# Reading edits at the interface of a nanobody and Apre_1291

The nanobody covered a surface of the UPF0102 protein Apre_1291, from the Terrabacteria group, made of one face of a helix, the loop and strand that follow it, and neighbouring loops. Exposed hydrophobic side chains lay there among polar and charged ones.

Target sequence: MTYKKEFGDYGENLVEGYLKDKSYEILARNYRKPFGEIDIVAKLSDMIVFVEVKTRKNANFASPAEAVTPSKQRKVIQASQAFLIENNMTDMLMRFDVAEVIADKGEINYIENAF

Starting nanobody: QVQLQESGGGLVQAGGSLRLSCAASGYDFSIILMAWYRQAPGKEREFVAAISSIGRTKYADSVKGRFTISRDNAKNTVYLQMNSLKPEDTAVYYCAALVLFGGIYERYWGQGTQVTVSS

In silico complex, binder last:
Amino acid sequence: MTYKKEFGDYGENLVEGYLKDKSYEILARNYRKPFGEIDIVAKLSDMIVFVEVKTRKNANFASPAEAVTPSKQRKVIQASQAFLIENNMTDMLMRFDVAEVIADKGEINYIENAF
Amino acid sequence: QVQLQESGGGLVQAGGSLRLSCAASGYDFSIILMAWYRQAPGKEREFVAAISSIGRTKYADSVKGRFTISRDNAKNTVYLQMNSLKPEDTAVYYCAALVLFGGIYERYWGQGTQVTVSS
Repeated sequence: MTYKKEFGDYGENLVEGYLKDKSYEILARNYRKPFGEIDIVAKLSDMIVFVEVKTRKNANFASPAEAVTPSKQRKVIQASQAFLIENNMTDMLMRFDVAEVIADKGEINYIENAF
Repeated sequence: QVQLQESGGGLVQAGGSLRLSCAASGYDFSIILMAWYRQAPGKEREFVAAISSIGRTKYADSVKGRFTISRDNAKNTVYLQMNSLKPEDTAVYYCAALVLFGGIYERYWGQGTQVTVSS
């Protein structure tokens, strides 16, 4: 396991805990397809929420605002459709969120309806 | 706004074939999940088939092996090839699109096209 993967896994663990504390059910972590991936898939009531997690070590690194490009957004959308089809969830409400994590402080800036 | 226009319905003998088309406009078709639903008289609208933006498909059990959903992103069109048609396939067929606006998927419907299968 590389340093970058261990770092990203830590950030995703923090976000998972954050979501559980807010009564989300976690349906999947690291849902990957050749054409795209989703960091966390969660459910809140009748809504499926697809979460992109962006983790940085501390506030001195480059702005995380650059972390979800239009190209990345398209890949997340494509992976979400595969998830919906595989799980017969195309009739549910759905939302895309971004969680920004500063790992040194364990801080999360959670953005609903991010894209 | 997203607009969907179905075509290709009609009257066909049992065992015959039809190909439905649905042209989409008003949104980037390359990221739209497309589906077909149908509604027989006196029944609820039911799922027939879906195709993701990159071509992954799902079918209702009642049509597997007989119907094929496909898409042509260059023409902004989704198709439903219906083979080995049965009287039970008689229904109004609706095209549907799952479209992302403001971080939320919304569902858009066409007006429907009638398919009638005679014995």

All structures and binding outcomes here were computed, and nothing was measured. Each candidate was built on the running best and compared with it. Numbering is sequential along each chain rather than by an antibody scheme, and residues belong to the nanobody unless marked as the target's.

## 1. I31N, I54R and R56I

Together, I31N in CDR1 and I54R and R56I in CDR2 strengthened predicted binding and were carried forward. Arg56 had sat near the target's Lys33, so Ile56, lying against target Phe35 and Ala82, may have relieved charge repulsion. Arg54 added a hydrogen bond to target Gln78, while Asn31 gave up packing with target Arg74. No edit was tested alone.

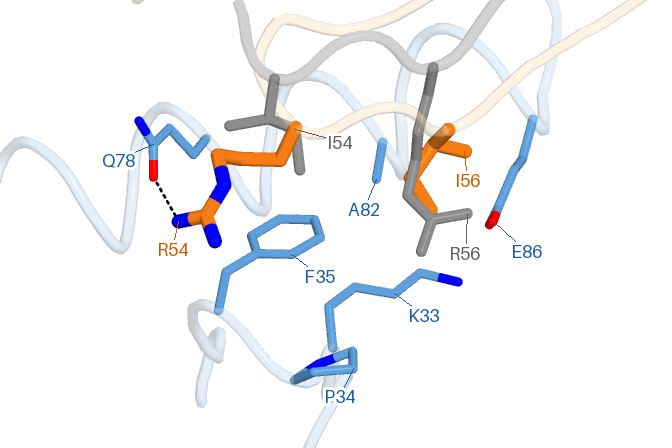
R56I and I54R near target Lys33, Phe35 and Gln78, with old side chains gray, new ones orange and target residues blue. Each close-up shows one of several predicted models, with close polar atoms joined by dashes; the text counts only contacts that most of the models share.

## 2. S52M and R54M

With S52M and R54M in CDR2, predicted binding was far weaker. Ser52 had rested against target Gln81, and Arg54 against target Phe35 and Gln78. The candidate could not be placed reliably, so its contacts offered no explanation.

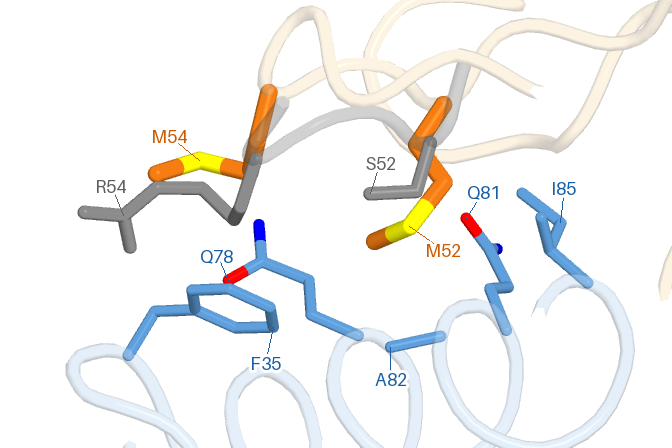
S52M and R54M with target Phe35, Gln78 and Gln81.

## 3. Y105L

Y105L in CDR3 was expected to hurt greatly. Tyr105 had hydrogen-bonded to the target's Gln81 and touched its Leu84 and Met94, whereas leucine kept only the methionine contact. The site apparently benefited from tyrosine's reach and polar tip.

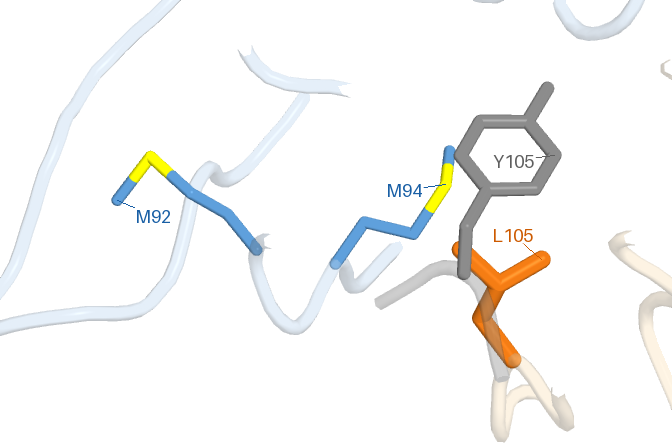
Y105L beside target Met92 and Met94, with the old binder laid onto the new pose.

## 4. R54S and I56Y

Pairing R54S with I56Y weakened predicted binding. Ser54 lost the hydrogen bond to target Gln78, while Tyr56 spread further over the helix and bonded to target Glu86. A broader footprint did not guarantee improvement.

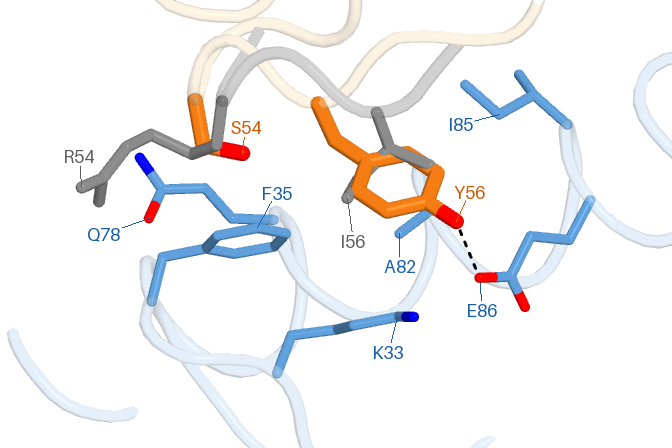
I56Y and R54S among target Phe35, Gln78, Ile85 and Glu86.

## 5. R107P

R107P in CDR3 gave stronger predicted binding and joined the running best. Arginine's salt bridge to target Asp91 and hydrogen bond to target Thr90 gave way to proline packing against that aspartate. Framework Tyr37 now bonded to the threonine, and Leu33 reached target Leu84. Proline restricts the backbone, which may have settled the loop in a better position.

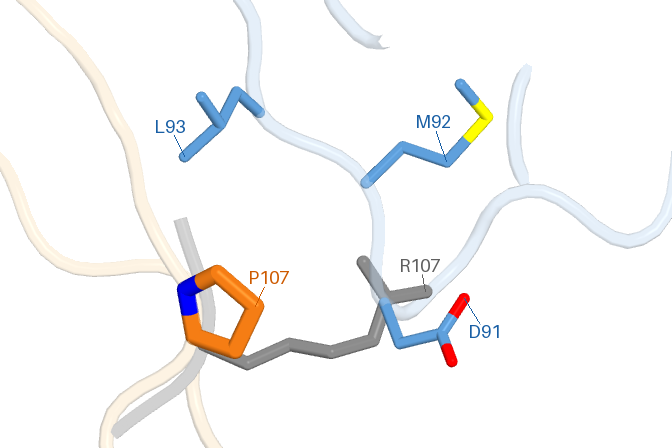
R107P near target Asp91, Met92 and Leu93, with the old binder laid onto the new pose.

## 6. I51V, I56V and Y105A

Predicted binding fell with I51V, I56V and Y105A. Both valines preserved their predecessors' contacts. Ala105 kept a backbone hydrogen bond with target Met94 but no longer reached target Phe96, making the missing ring a plausible, though unisolated, cause.

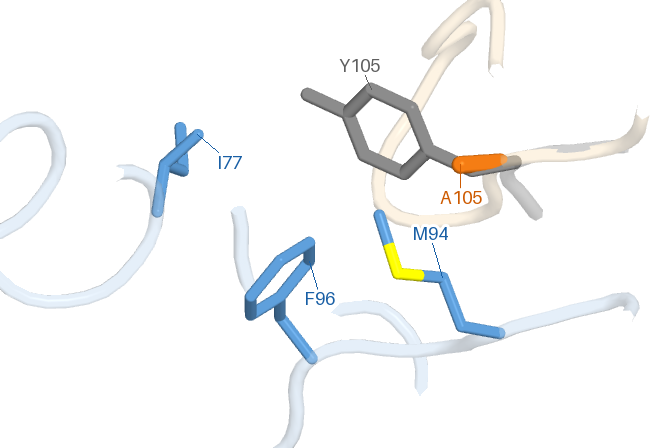
Y105A facing target Ile77, Met94 and Phe96.

## 7. N31S and I56L

N31S and I56L left predicted binding about the same, and the running best stood. Position 31 bonded to target Gln81 through its backbone, which serine could do equally. Leu56 stayed on target Phe35 while exchanging target Ile85 for Ala82.

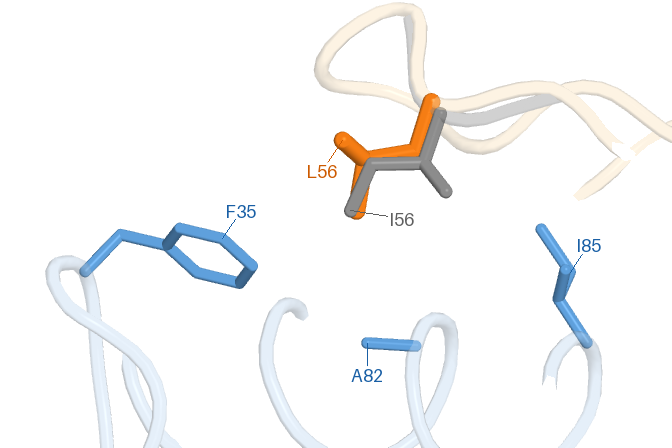
I56L beside target Phe35, Ala82 and Ile85.

## 8. N31T, S52Y and R54S

The combination of N31T, S52Y and R54S was expected to hurt badly. The replaced residues had met the target's Gln81, Gln78 and Phe35, but no dependable arrangement emerged for this candidate. Tyrosine may have been too bulky at position 52, although that remains conjecture.

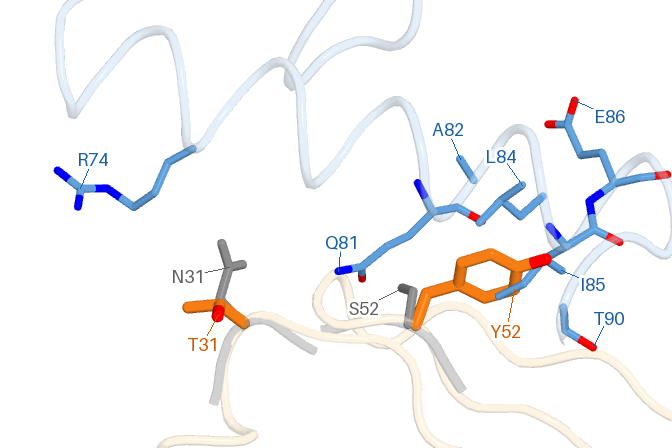
S52Y and N31T near target Arg74, Gln81 and Ile85, with the variant laid onto the earlier design's pose.

## 9. S52Q

S52Q alone made predicted binding much weaker. Glutamine retained the contact with target Gln81, added target Ile85 and bonded to the backbone of target Gln78, while Leu33 lost target Leu84. A long side chain here may have disturbed how the nanobody sat on the helix.

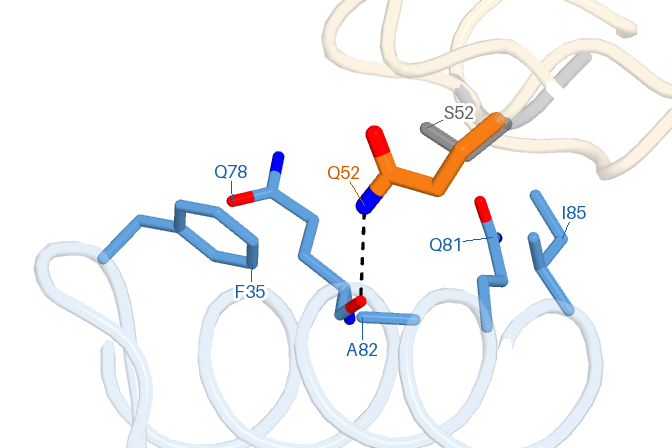
S52Q against target Gln78, Gln81 and Ile85.

## 10. R54I and I56L

R54I with I56L was expected to help, and both were kept. Ile54 still lay against target Phe35 and Gln78 without arginine's hydrogen bond, and Leu56 shifted from target Ile85 to Ala82. Since I56L had appeared in a neutral candidate, hydrophobic packing at position 54 is the likelier contributor, though it was not isolated.

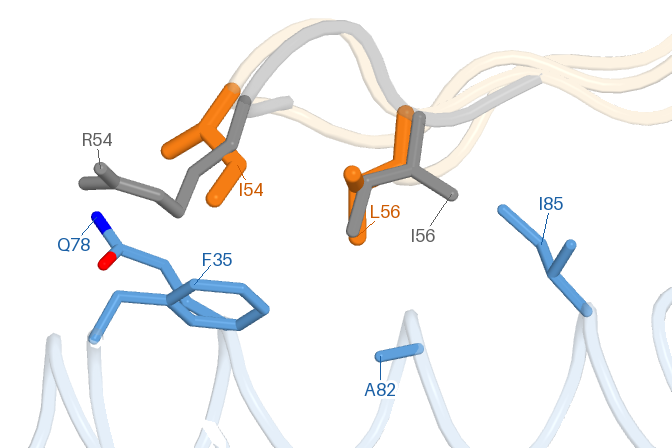
I56L and R54I around target Phe35, Gln78 and Ala82.

## 11. I32S and S52T

Predicted binding grew stronger with I32S and S52T, giving a new running best. Position 32 in CDR1 only grazed target Gln81 before and after. Thr52 packed against target Gln81 and Ile85, which serine had by then merely brushed, so its extra methyl group may have filled a small gap. Ala50 and Leu56 each lost some helix contact.

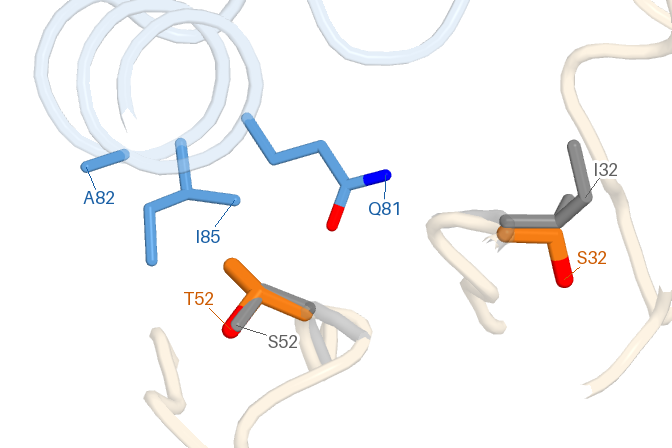
S52T and I32S near target Gln81, Ala82 and Ile85.

## 12. P107N

P107N made little difference to predicted binding and was not adopted. Asparagine bonded to the backbone of target Thr90, but position 107, Tyr37 and Trp109 all stopped packing against target Asp91. Gain and loss may have cancelled.

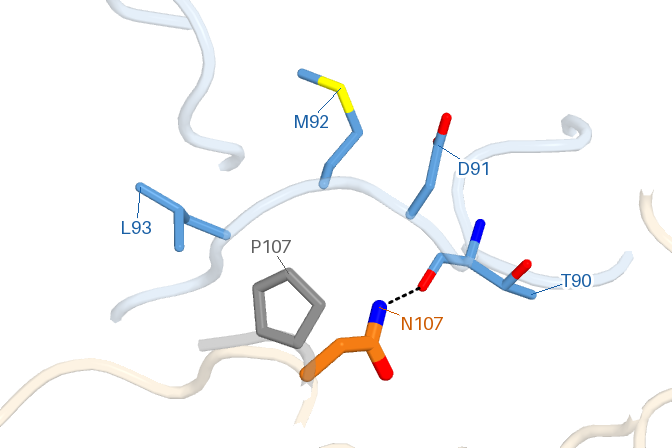
P107N alongside target Thr90 and Asp91.

## 13. T52S and Y105F

Much weaker predicted binding followed T52S and Y105F. Ser52 made only glancing contact with target Gln81 and Ile85. Phe105 kept the target's Met94 and Phe96 and added its Ile77, while Leu98 and Ile104 lost contacts. The missing methyl, the missing hydroxyl or both could have been responsible.

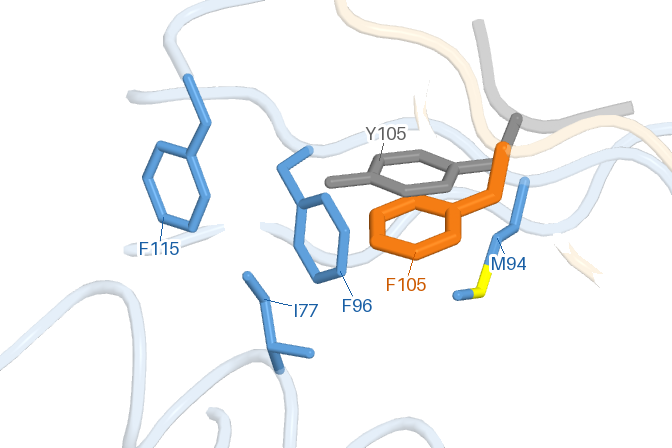
Y105F among target Ile77, Met94, Phe96 and Phe115.

## 14. L98N and E106Y

After L98N and E106Y in CDR3, predicted binding was essentially unchanged, so neither was kept. Asn98 still touched target Met94 and added a bond to the backbone of target Met92. Tyr106 lay on target Leu93 as glutamate had. Both positions seemed to tolerate different chemistry.

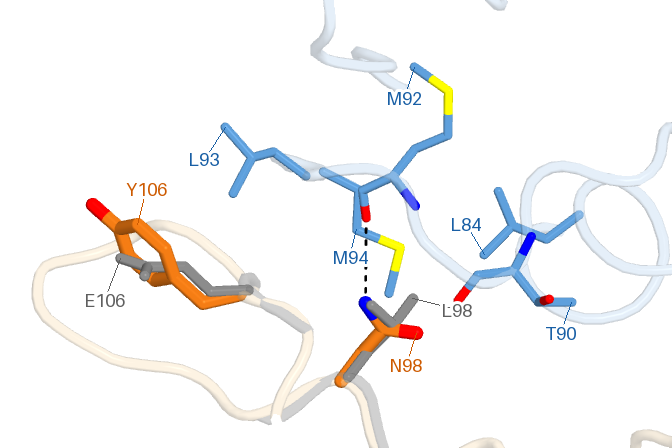
L98N and E106Y by target Met92, Leu93 and Met94.

## 15. A50I and P107I

A50I in CDR2 and P107I were together expected to hurt considerably. Ile50 pressed on target Ile85 and Thr90, which alanine had scarcely reached, while Leu33 and Tyr37 lost their hold on that threonine, perhaps through crowding. Ile107 had no lasting contact to replace proline's with target Asp91.

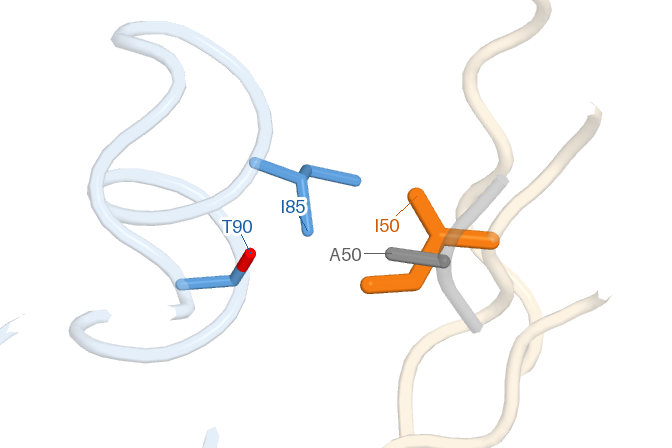
A50I next to target Ile85 and Thr90.

## 16. L33H

The single CDR1 edit L33H sharply weakened predicted binding. Leucine had nestled among the target's Gln81, Leu84, Ile85 and Thr90. Histidine gained a hydrogen bond to the threonine but lost target Leu84, suggesting that a polar ring suited this largely hydrophobic patch poorly.

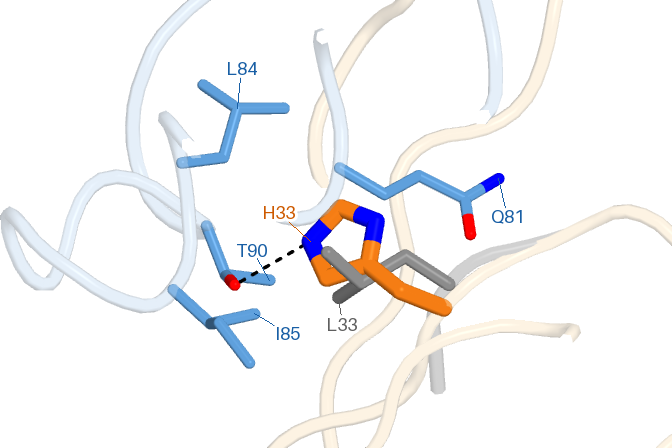
L33H amid target Gln81, Leu84, Ile85 and Thr90.

## 17. S53I and G103M

Predicted binding was far weaker for S53I in CDR2 plus G103M in CDR3. Ile53 could not make serine's side-chain hydrogen bond to target Gln81. Met103 reached the target's Ile77, Phe96 and Phe115, but Ile104 and Glu106 came away from target Leu93. Replacing a flexible glycine may have displaced the loop.

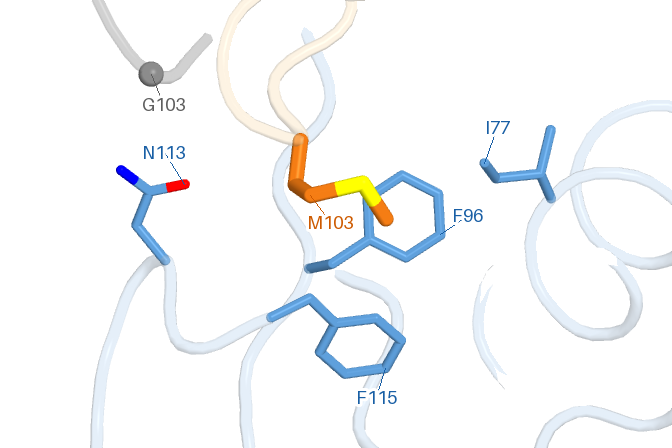
G103M near target Ile77, Phe96 and Phe115, with the old binder laid onto the new pose.

## 18. T52N and I54M

T52N and I54M brought a large drop in predicted binding. Asn52 kept threonine's partners, but neither Met54 nor the unedited Leu56 touched target Phe35 any longer. Uncovering that ring is one possible cause, and a poorer fit at position 52 another.

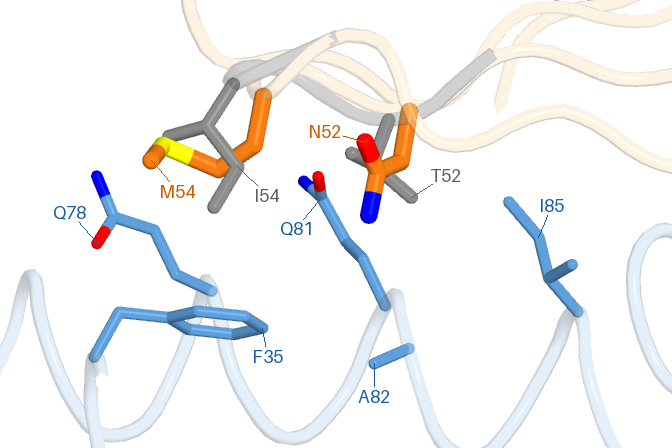
T52N and I54M with target Phe35, Gln78, Gln81 and Ile85.

## 19. L33V and L98I

L33V combined with L98I was expected to hurt severely. The shorter Val33 kept the target's Gln81 but lost its Leu84, Ile85 and Thr90, while Ile98 retained target Met94 and added target Thr90. The contacts suggested that position 33 needed length as well as hydrophobicity.

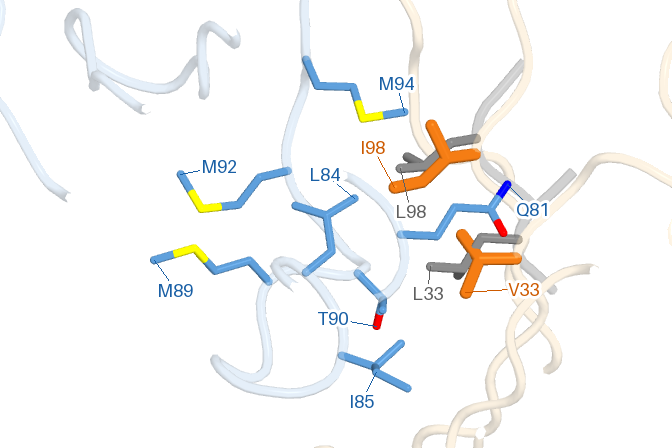
L33V and L98I near target Gln81, Leu84, Thr90 and Met94.

## The overall best design

Candidate 11 was the overall best, with far stronger predicted binding than the start. It differed by I31N, I32S, S52T, R56L and R107P, position 54 having returned to isoleucine.

Final nanobody: QVQLQESGGGLVQAGGSLRLSCAASGYDFSNSLMAWYRQAPGKEREFVAAITSIGLTKYADSVKGRFTISRDNAKNTVYLQMNSLKPEDTAVYYCAALVLFGGIYEPYWGQGTQVTVSS

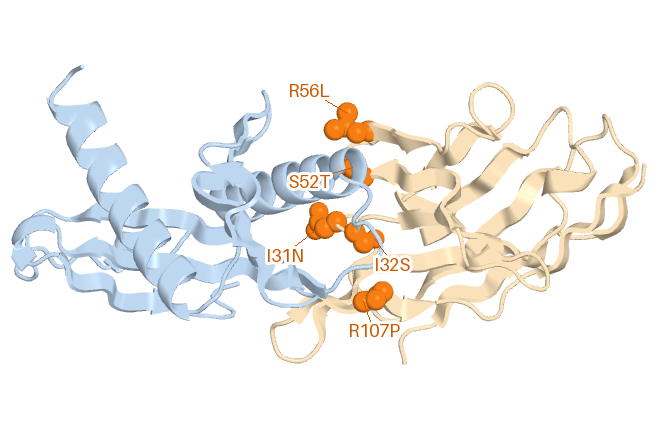
The whole final complex, with the target pale blue, the binder pale orange and side chains that differ from the start as orange spheres.

## What this target wants from a binder

Along the target's helix, the predictions favored a close fit: leucine at position 33 over target Leu84 and Ile85, a small threonine at 52, and serine at 53 bonding to target Gln81. Aliphatic side chains at 54 and 56 covered target Phe35 without placing a positive charge beside target Lys33.

On the target's strand, they favored Tyr105, which paired with the backbone of target Met94 and lay against target Phe96. Every candidate replacing it fared worse. Tyr37 and Pro107 met the loop around target Asp91, where a salt bridge appeared unnecessary. Positions 31, 98 and 106 looked more permissive, and 107 also accepted asparagine.

The predictions argued against side chains larger than threonine at 52 and against histidine or valine at 33. Added bulk at 50, 53 and 103 also looked unfavorable, though these edits, like Val33, appeared only in combinations. Extra contacts or hydrogen bonds generally did not pay when existing packing was lost in exchange.